The target is a topoisomerase from Staphylococcaceae: MNVYNMNIEDLNQVENYIKQNKNVIMNKCSVILNKNIGMANFNGIVGGKNRTYNVRKEDYNSASEYVEAWFNNFNRLLESEKKDFDTIYLFDSSTRGERSAHRMEKLLNDEDIKDFIIVYLARTYLRNKKK

The starting binder is a nanobody, numbered sequentially along its chain: QVQLQESGGGLVQPGGSLRLSCAASGFAFFFYRMSWVRQAPGEGREWVSDIRLFGGTTYYADSVKGRFTIARDNVKNTLYLLMDSLKSDDTAVYYCARIFSGLTSGREYDYWGQGTQVTVSS

Predicted complex (target, then binder):
């Protein structure tokens, strides 16, 4: 099996990709979510609460394993939230808040946003391992 | 060092099939959008197919849609092109290429393989 773990040179490429594309992606996110979205808002949406996603960076040995685990857990969470979504929404309707998984589902329908999320997750992993 | 190495080309009769492979090494393959690009004798390079990073949404040039299938194996770090119903017009050198470019740019390839020859003749 030919497995490649990302290193510090890969982090530079990932950071450059994010820097080059962030304005386009934030504008797309803002249109989709009908909210002014910057990188801080994006980080809150993608990162979610640790308990919500239950995927810890330190549990994985590579960026690719972390990203795969994140999406697998997102899909499991999304199925759970879809099952209970109308019930929870009805009880929380006074706040009119959108759940993080629902917002992320809207964003993942755009292929460029999906790519950016993948790269962003890899950056998060690599920065954590750098420390 | 980034390396892309194509294989699987050859001589085939019209209507035949081939599977091309591209072995990738020296980079985190699953993060990269990958393409097949071909060049017929005396012609410029022509885009054939893309596959997006990780989850692999696929795109095809109209000339190959329905006949060719692009795929990736992120565990083996290998890109594939399954070519069915081959025509003489498909004769070309087929290149594996890596895309790492901005979202508003076209297909900007930063690394290329050496190519593999596909010849379709009766």
């Amino acid at each position: 099996m030919n497995v490649y773990n990302m290193n510090i040179e890969d982090l530079n490429q990932v950071e450059n990709y994010i820097k080059q594309n962030k304005n386009v992606i934030m504008n797309k996110c803002s249109v989709i979510l009908n909210k002014n979205i910057g990188m801080a808002n994006f980080n809150g949406i993608v990162g979610g609460k640790n308990r919500t996603y239950n995927v810890r960076k330190e549990d994985y040995n590579s960026a690719s394993e972390y990203v795969e685990a994140w999406f697998n857990n997102f899909n499991r969470l999304l199925e759970s939230e879809k099952k209970d979504f109308d019930t929870i929404y009805l009880f929380d309707s006074s706040t009119r808040g959108e759940r993080s998984a629902h917002r992320m589902e809207k964003l993942l329908n755009d292929e460029d946003i999906k790519d950016f999320i993948i790269v962003y997750l890899a950056r998060t992993y690599l920065r954590n391992k750098k420390k | 060092q980034v390396q892309l190495q194509e294989s699987g080309g050859g001589l085939v009769q019209p209507g035949g099939s081939l599977r091309l492979s591209c072995a990738a090494s020296g980079f985190a393959f699953f993060f990269y959008r990958m393409s097949w690009v071909r060049q017929a004798p005396g012609e410029g390079r022509e885009w054939v197919s893309d596959i997006r990073l990780f989850g692999g949404t696929t795109y095809y040039a109209d000339s190959v849609k329905g006949r060719f299938t692009i795929a990736r194996d992120n565990v083996k770090n290998t890109l594939y092109l399954l070519m069915d119903s081959l025509k003489s017009d498909d004769t070309a050198v087929y290149y594996c290429a890596r895309i790492f470019s901005g979202l508003t740019s076209g297909r900007e390839y930063d690394y290329w393989g050496q190519g593999t020859q596909v010849t379709v003749s009766s």

All structures and binding outcomes here are computed predictions, not measurements.

Problem: The binder's Arg52 rests against target Glu111 and forms salt bridges with Asp112 and Asp115, while its Leu53 lies on target Asp115 and Ile118. Its Arg98 and Phe100 make no steady contact. Is predicted binding better after R52K, L53N, R98T and F100Y, or not?

Solution: Not. It's far worse, and the starting design remains the template, the best design so far. The candidate cannot be placed reliably on the target. Lysine keeps the charge but may bridge neighbouring carboxylates less well than arginine, though any of the substitutions could be responsible.

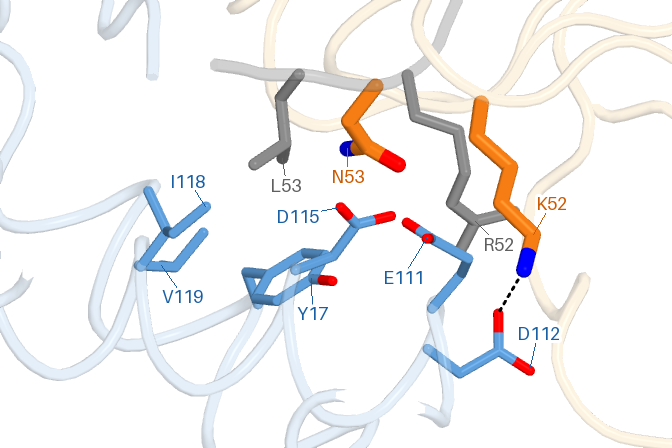
R52K and L53N, old side chains in gray and new in orange, with target residues including Asp112, Asp115 and Ile118 in blue. Dashes in these pictures mark polar contacts in a single prediction; the description keeps to bonds found in a majority of the models.

Problem: In CDR1, binder Phe31 sits against target Met6, Val119 and Ala122. Does F31L, combined with R52S, L53S and F100S, strengthen or weaken the complex?

Solution: It is predicted to weaken it greatly, leaving no dependable binding mode. Serines at binder positions 52 and 53 would give up both charge pairing and nonpolar packing, a plausible cost whatever Leu31 does.

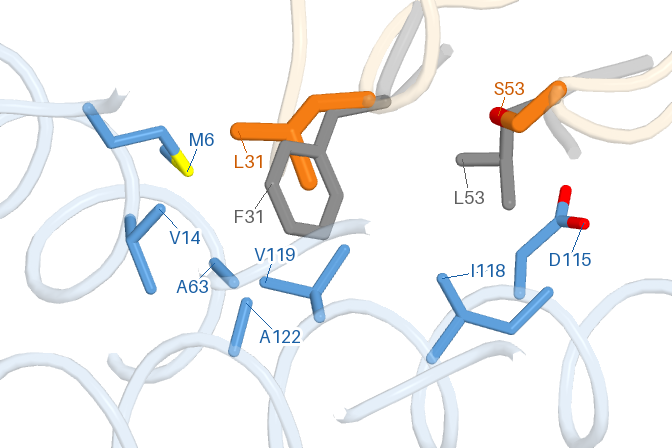
F31L and L53S overlaid near target Met6, Asp115, Ile118, Val119 and Ala122.

Problem: In CDR3, binder Gly102 grazes target Gln20 and Asn21, and binder Arg98 has no steady partner. Evaluate R98S with G102H: better binder, worse binder, or equivalent?

Solution: A much worse binder by prediction, with no settled position. Histidine may not fit where glycine lets the loop approach the target, or Arg98 may support the loop's shape from within.

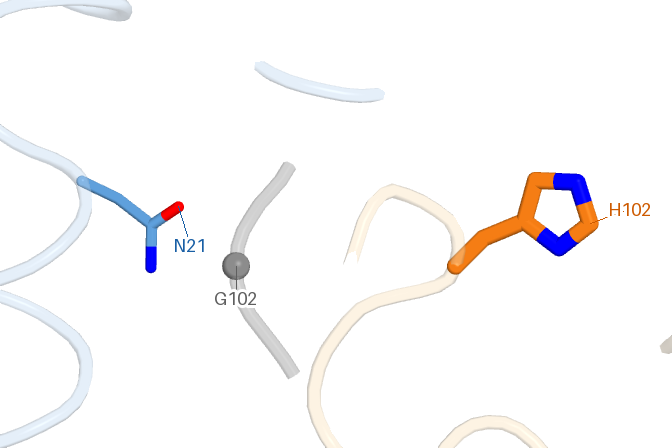
G102H overlaid beside target Asn21.

Problem: Binder Phe30 brushes target Ser64, binder Tyr59 brushes target Glu111, and binder Ser101 brushes target Tyr17 and Asn21. Binder Phe31 lies more firmly against target Met6, Val119 and Ala122. Is binding better after F30H, F31W, Y59F and S101R, or not?

Solution: Not. It's expected to be far worse, and the new contacts are too uncertain to read. The bulkier Trp31 or Arg101 may crowd the target's helices.

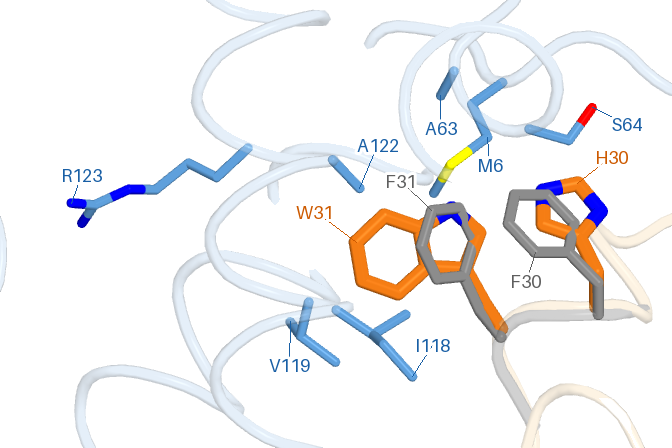
F31W and F30H overlaid among target Met6, Ser64, Val119 and Ala122.

Problem: Binder Gly26 has no lasting contact, and binder Thr104 only skims target Val24. Do G26M and T104I strengthen or weaken the complex?

Solution: They strengthen the modelled complex, and this candidate becomes the template. Binder Ile104 settles against target Asn21, Ile25 and Asp112, and binder Arg52 gains a salt bridge to target Glu111. Met26 still has no steady partner, so the added nonpolar surface at 104 is the likelier explanation, though the two substitutions are not separated.

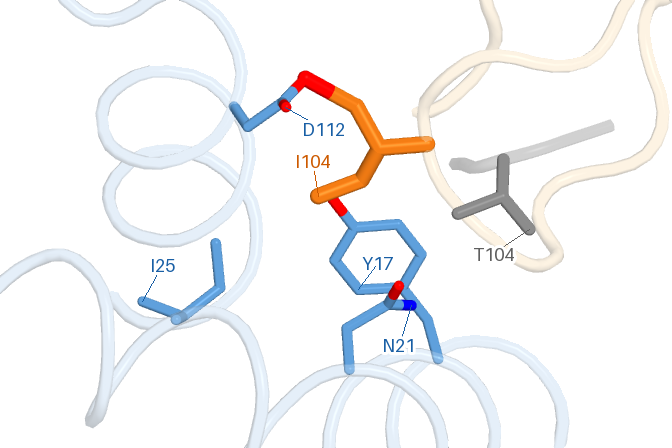
T104I overlaid next to target Tyr17, Asn21, Ile25 and Asp112.

Problem: In the new template, Phe54 lies against target Ser64, Val67, Glu68 and Ile118. The binder's Arg98 just reaches target Gln13, and its Ser101 still skims target Tyr17 and Asn21. Evaluate M26Q, F54Y, R98F and S101N: better, worse, or equivalent?

Solution: A far worse predicted binder, with no trustworthy placement. Tyrosine's hydroxyl may be hard to bury beside target Val67 and Ile118, and losing binder Arg98 is again a possible cause.

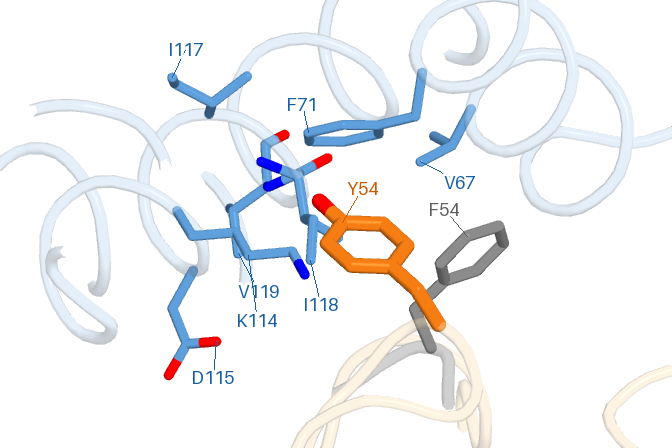
F54Y overlaid among target Val67, Phe71, Asp115 and Ile118.

Problem: Binder Phe31 now meets target Val14, Ala122 and Leu126, while binder Ile104 meets target Asn21, Ile25 and Asp112. Is binding better after F31E and I104L, or not?

Solution: Not. The prediction is much worse, and no clear arrangement emerges. Burying a carboxylate among nonpolar side chains is costly, which makes Glu31 the stronger suspect, although leucine's different branching could also matter.

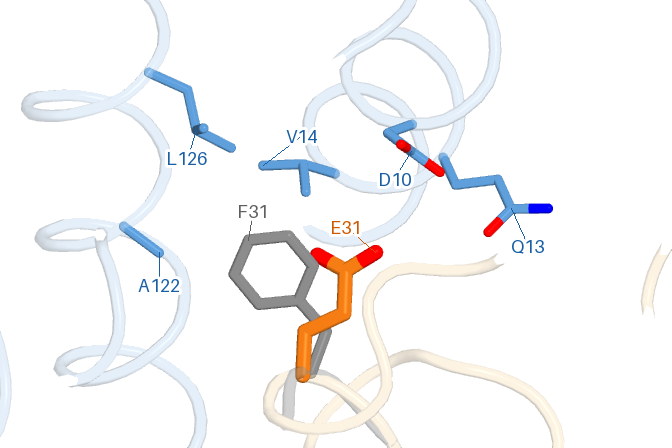
F31E overlaid near target Asp10, Val14, Ala122 and Leu126.

Problem: Binder Arg52 pairs with target Glu111, Asp112 and Asp115, and binder Thr57 hydrogen-bonds to the same Glu111. Binder Ser101 and Leu103 both lightly touch target Asn21. Do R52S, T57S, S101R and L103F strengthen or weaken the complex?

Solution: They weaken it sharply in the prediction, and the binder's position becomes uncertain. Serine cannot replace the charge facing the acidic cluster, and an arginine on another loop apparently does not compensate.

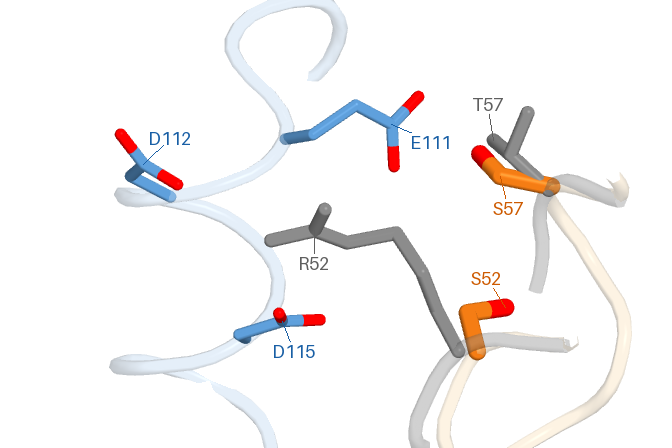
R52S and T57S overlaid opposite target Glu111, Asp112 and Asp115.

Problem: The template's Phe30 rests on target Ala63, Ser64 and Ala122. Its Arg52 holds the acidic cluster, its Leu53 covers target Asp115 and Ile118, and its Met26 has no steady contact. Evaluate M26G, F30I, R52S and L53S: better, worse, or equivalent?

Solution: Worse by a wide computed margin, with no reliable contacts to inspect. The same pair of CDR2 serines appears in an earlier poor candidate, which points toward them without clearing Ile30 or Gly26.

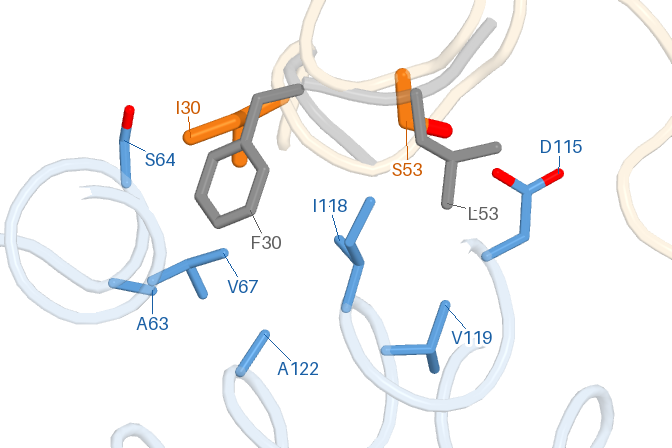
F30I and L53S overlaid by target Ala63, Ser64, Asp115, Ile118 and Ala122.

Problem: Binder Leu53 and Phe54 share target Ile118, with Phe54 also covering target Val67. At the edges, binder Phe27 and Tyr59 graze target Asp10 and Glu111, respectively. Is binding better after F27L, L53F, F54R and Y59R, or not?

Solution: Not. It's predicted to be far worse, without a well-defined complex. Arg54 would bring a charge onto a largely nonpolar patch, and a ring at 53 may be too bulky, but neither is tested alone.

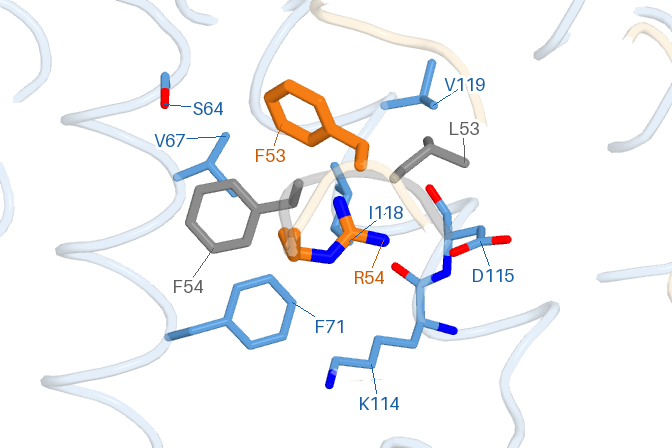
F54R and L53F overlaid against target Val67, Phe71, Asp115 and Ile118.

Problem: Binder Tyr32 makes only glancing contact with target Gln13, whereas binder Phe30 sits on target Ala63, Ser64 and Ala122. Do F30S and Y32H strengthen or weaken the complex?

Solution: They are expected to weaken it severely, and the candidate finds no convincing position. Serine would remove most of the packing surface at 30, though the change at 32 could matter as much.

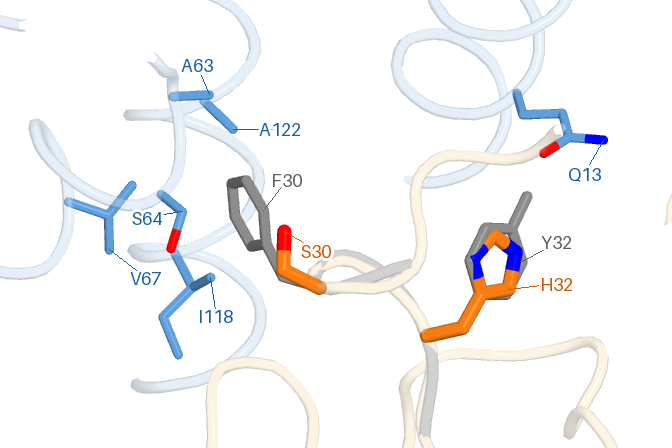
F30S and Y32H overlaid near target Gln13, Ala63, Ser64 and Ala122.

Problem: Now only binder Tyr32 changes, with its faint touch on target Gln13. Evaluate Y32N: better binder, worse binder, or equivalent?

Solution: A far worse predicted binder, again with no secure placement. So slight a contact does not explain the loss. The ring may instead brace the binder's own loops.

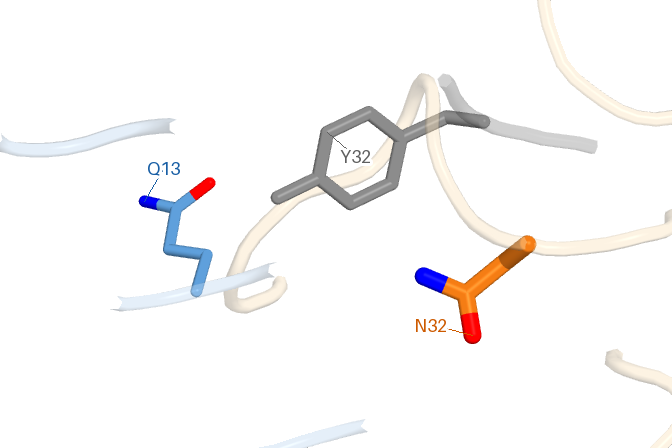
Y32N beside target Gln13.

Problem: Binder Phe31 presses on target Val14, Ala122 and Leu126. Is binding better after F31I, or not?

Solution: Better, yes, as predicted, and Ile31 joins the template. It makes only light contact with target Val14, Ile118, Val119 and Ala122, and binder Arg52 loses its salt bridge to target Glu111, so the contacts do not readily explain the gain. A compact nonpolar side chain may sit more easily between these helices. The similar leucine appears in a poor candidate, but there other substitutions obscure its effect.

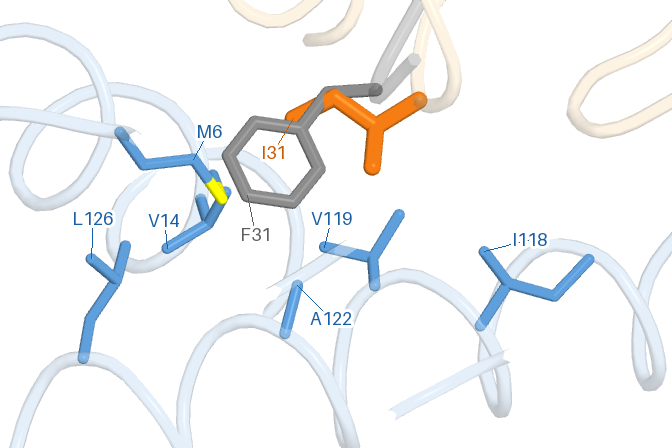
F31I among target Val14, Ile118, Val119, Ala122 and Leu126.

Problem: In this template, Phe27 skims target Tyr4 and Asp10. Does F27I strengthen or weaken the complex?

Solution: It weakens the modelled complex greatly, so Phe27 stays. The binder shifts: its Ile27 lies against target Asp10, its Arg52 regains the bridge to target Glu111, and its Leu103 meets target Asp112. These added contacts do not account for the decline. Perhaps the phenyl ring helps to shape CDR1.

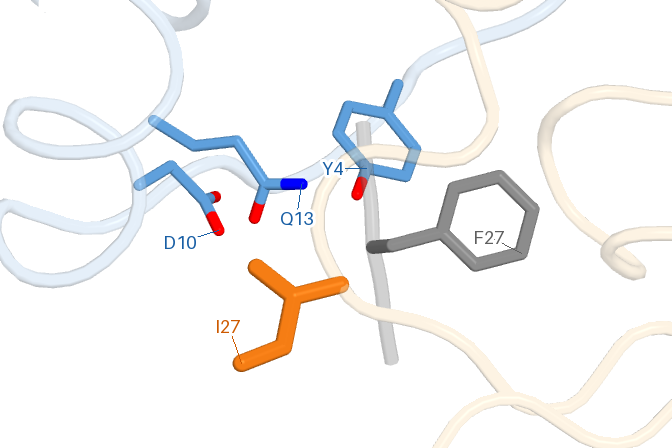
F27I with target Tyr4, Asp10 and Gln13.

Problem: Binder Arg52 leans on target Glu111 and pairs with Asp112 and Asp115, while binder Gly102 brushes target Gln20 and Asn21. Evaluate R52Y with G102Q: better, worse, or equivalent?

Solution: Much worse by prediction, with no dependable geometry. Tyrosine offers bulk but no positive charge for the aspartates, and glutamine may hinder a turn that glycine allows. Either could be enough.

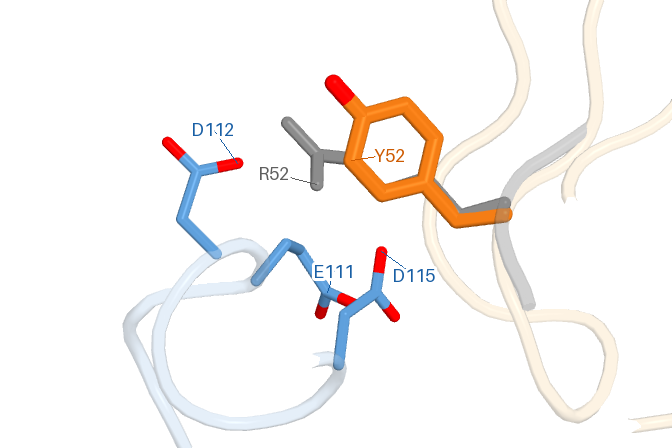
R52Y facing target Glu111, Asp112 and Asp115.

Problem: Binder Phe30 contacts target Ala63, Ser64, Val67, Ile118 and Ala122. In the binder's CDR3, Phe100 has no steady partner and Ser101 grazes target Tyr17 and Asn21. Binder Ile104 lies on target Asn21, Ile25 and Asp112, with a backbone hydrogen bond to Asn21. Is binding better after F30W, F100S, S101G and I104T, or not?

Solution: Better, yes, in the prediction, and the candidate becomes the template. The binder shifts, and its Trp30 nestles against target Met6, Val14, Val119 and Ala122 while hydrogen-bonding to Asp10. Binder Gly101 makes a backbone hydrogen bond to target Asn21, and binder Ser100 just reaches target Gln20. The binder's Thr104 has no steady contact, but its Leu103 gains packing against target Asp112. Tryptophan plausibly suits a nonpolar patch with an acidic rim, and glycine may let CDR3 settle closer, but the credit belongs to the set.

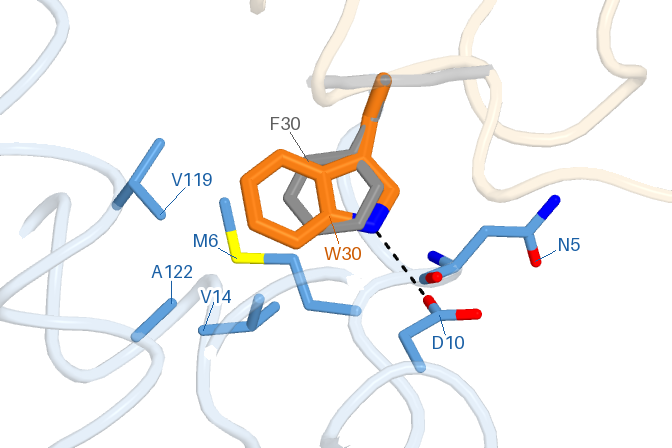
F30W overlaid among target Met6, Asp10, Val14, Val119 and Ala122.

This last candidate is the best overall, differing from the start by G26M, F30W, F31I, F100S and S101G. It is predicted to bind far better than the start, with moderate confidence in its modelled interface.

Its sequence is: QVQLQESGGGLVQPGGSLRLSCAASMFAFWIYRMSWVRQAPGEGREWVSDIRLFGGTTYYADSVKGRFTIARDNVKNTLYLLMDSLKSDDTAVYYCARISGGLTSGREYDYWGQGTQVTVSS

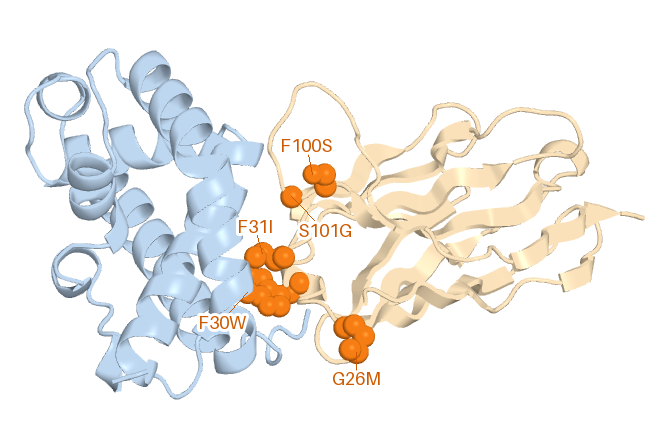
The whole final complex, with the target in pale blue, the binder in pale orange and the side chains that differ from the start as orange spheres.

Against this target, the predictions favor nonpolar packing on the helices beside a positive charge at the acidic cluster. In the binder's CDR1, that means a large aromatic at 30 that can also hydrogen-bond to target Asp10, and a compact isoleucine at 31 against target Gln13, Val14, Tyr17 and Val119. In CDR2, it means Arg52 for target Asp112 and Asp115, a Thr57 hydrogen bond to target Glu111, and nonpolar Leu53 and Phe54 around target Ile118. In CDR3, the favored design has a small Gly101 and a nonpolar Leu103, both making backbone hydrogen bonds to target Asn21, with the leucine also covering target Ile25. Binder Ala28 and framework Val75 add backbone hydrogen bonds to target Gln13 and Asn5, respectively.

The predictions also favor keeping binder Phe27 and Tyr32, where single substitutions are very costly despite faint target contacts. More tentatively, since these changes come only in combinations, they argue against placing a charge at binder position 31 or 54, making 53 polar, enlarging Gly102, or replacing Arg52 or Arg98.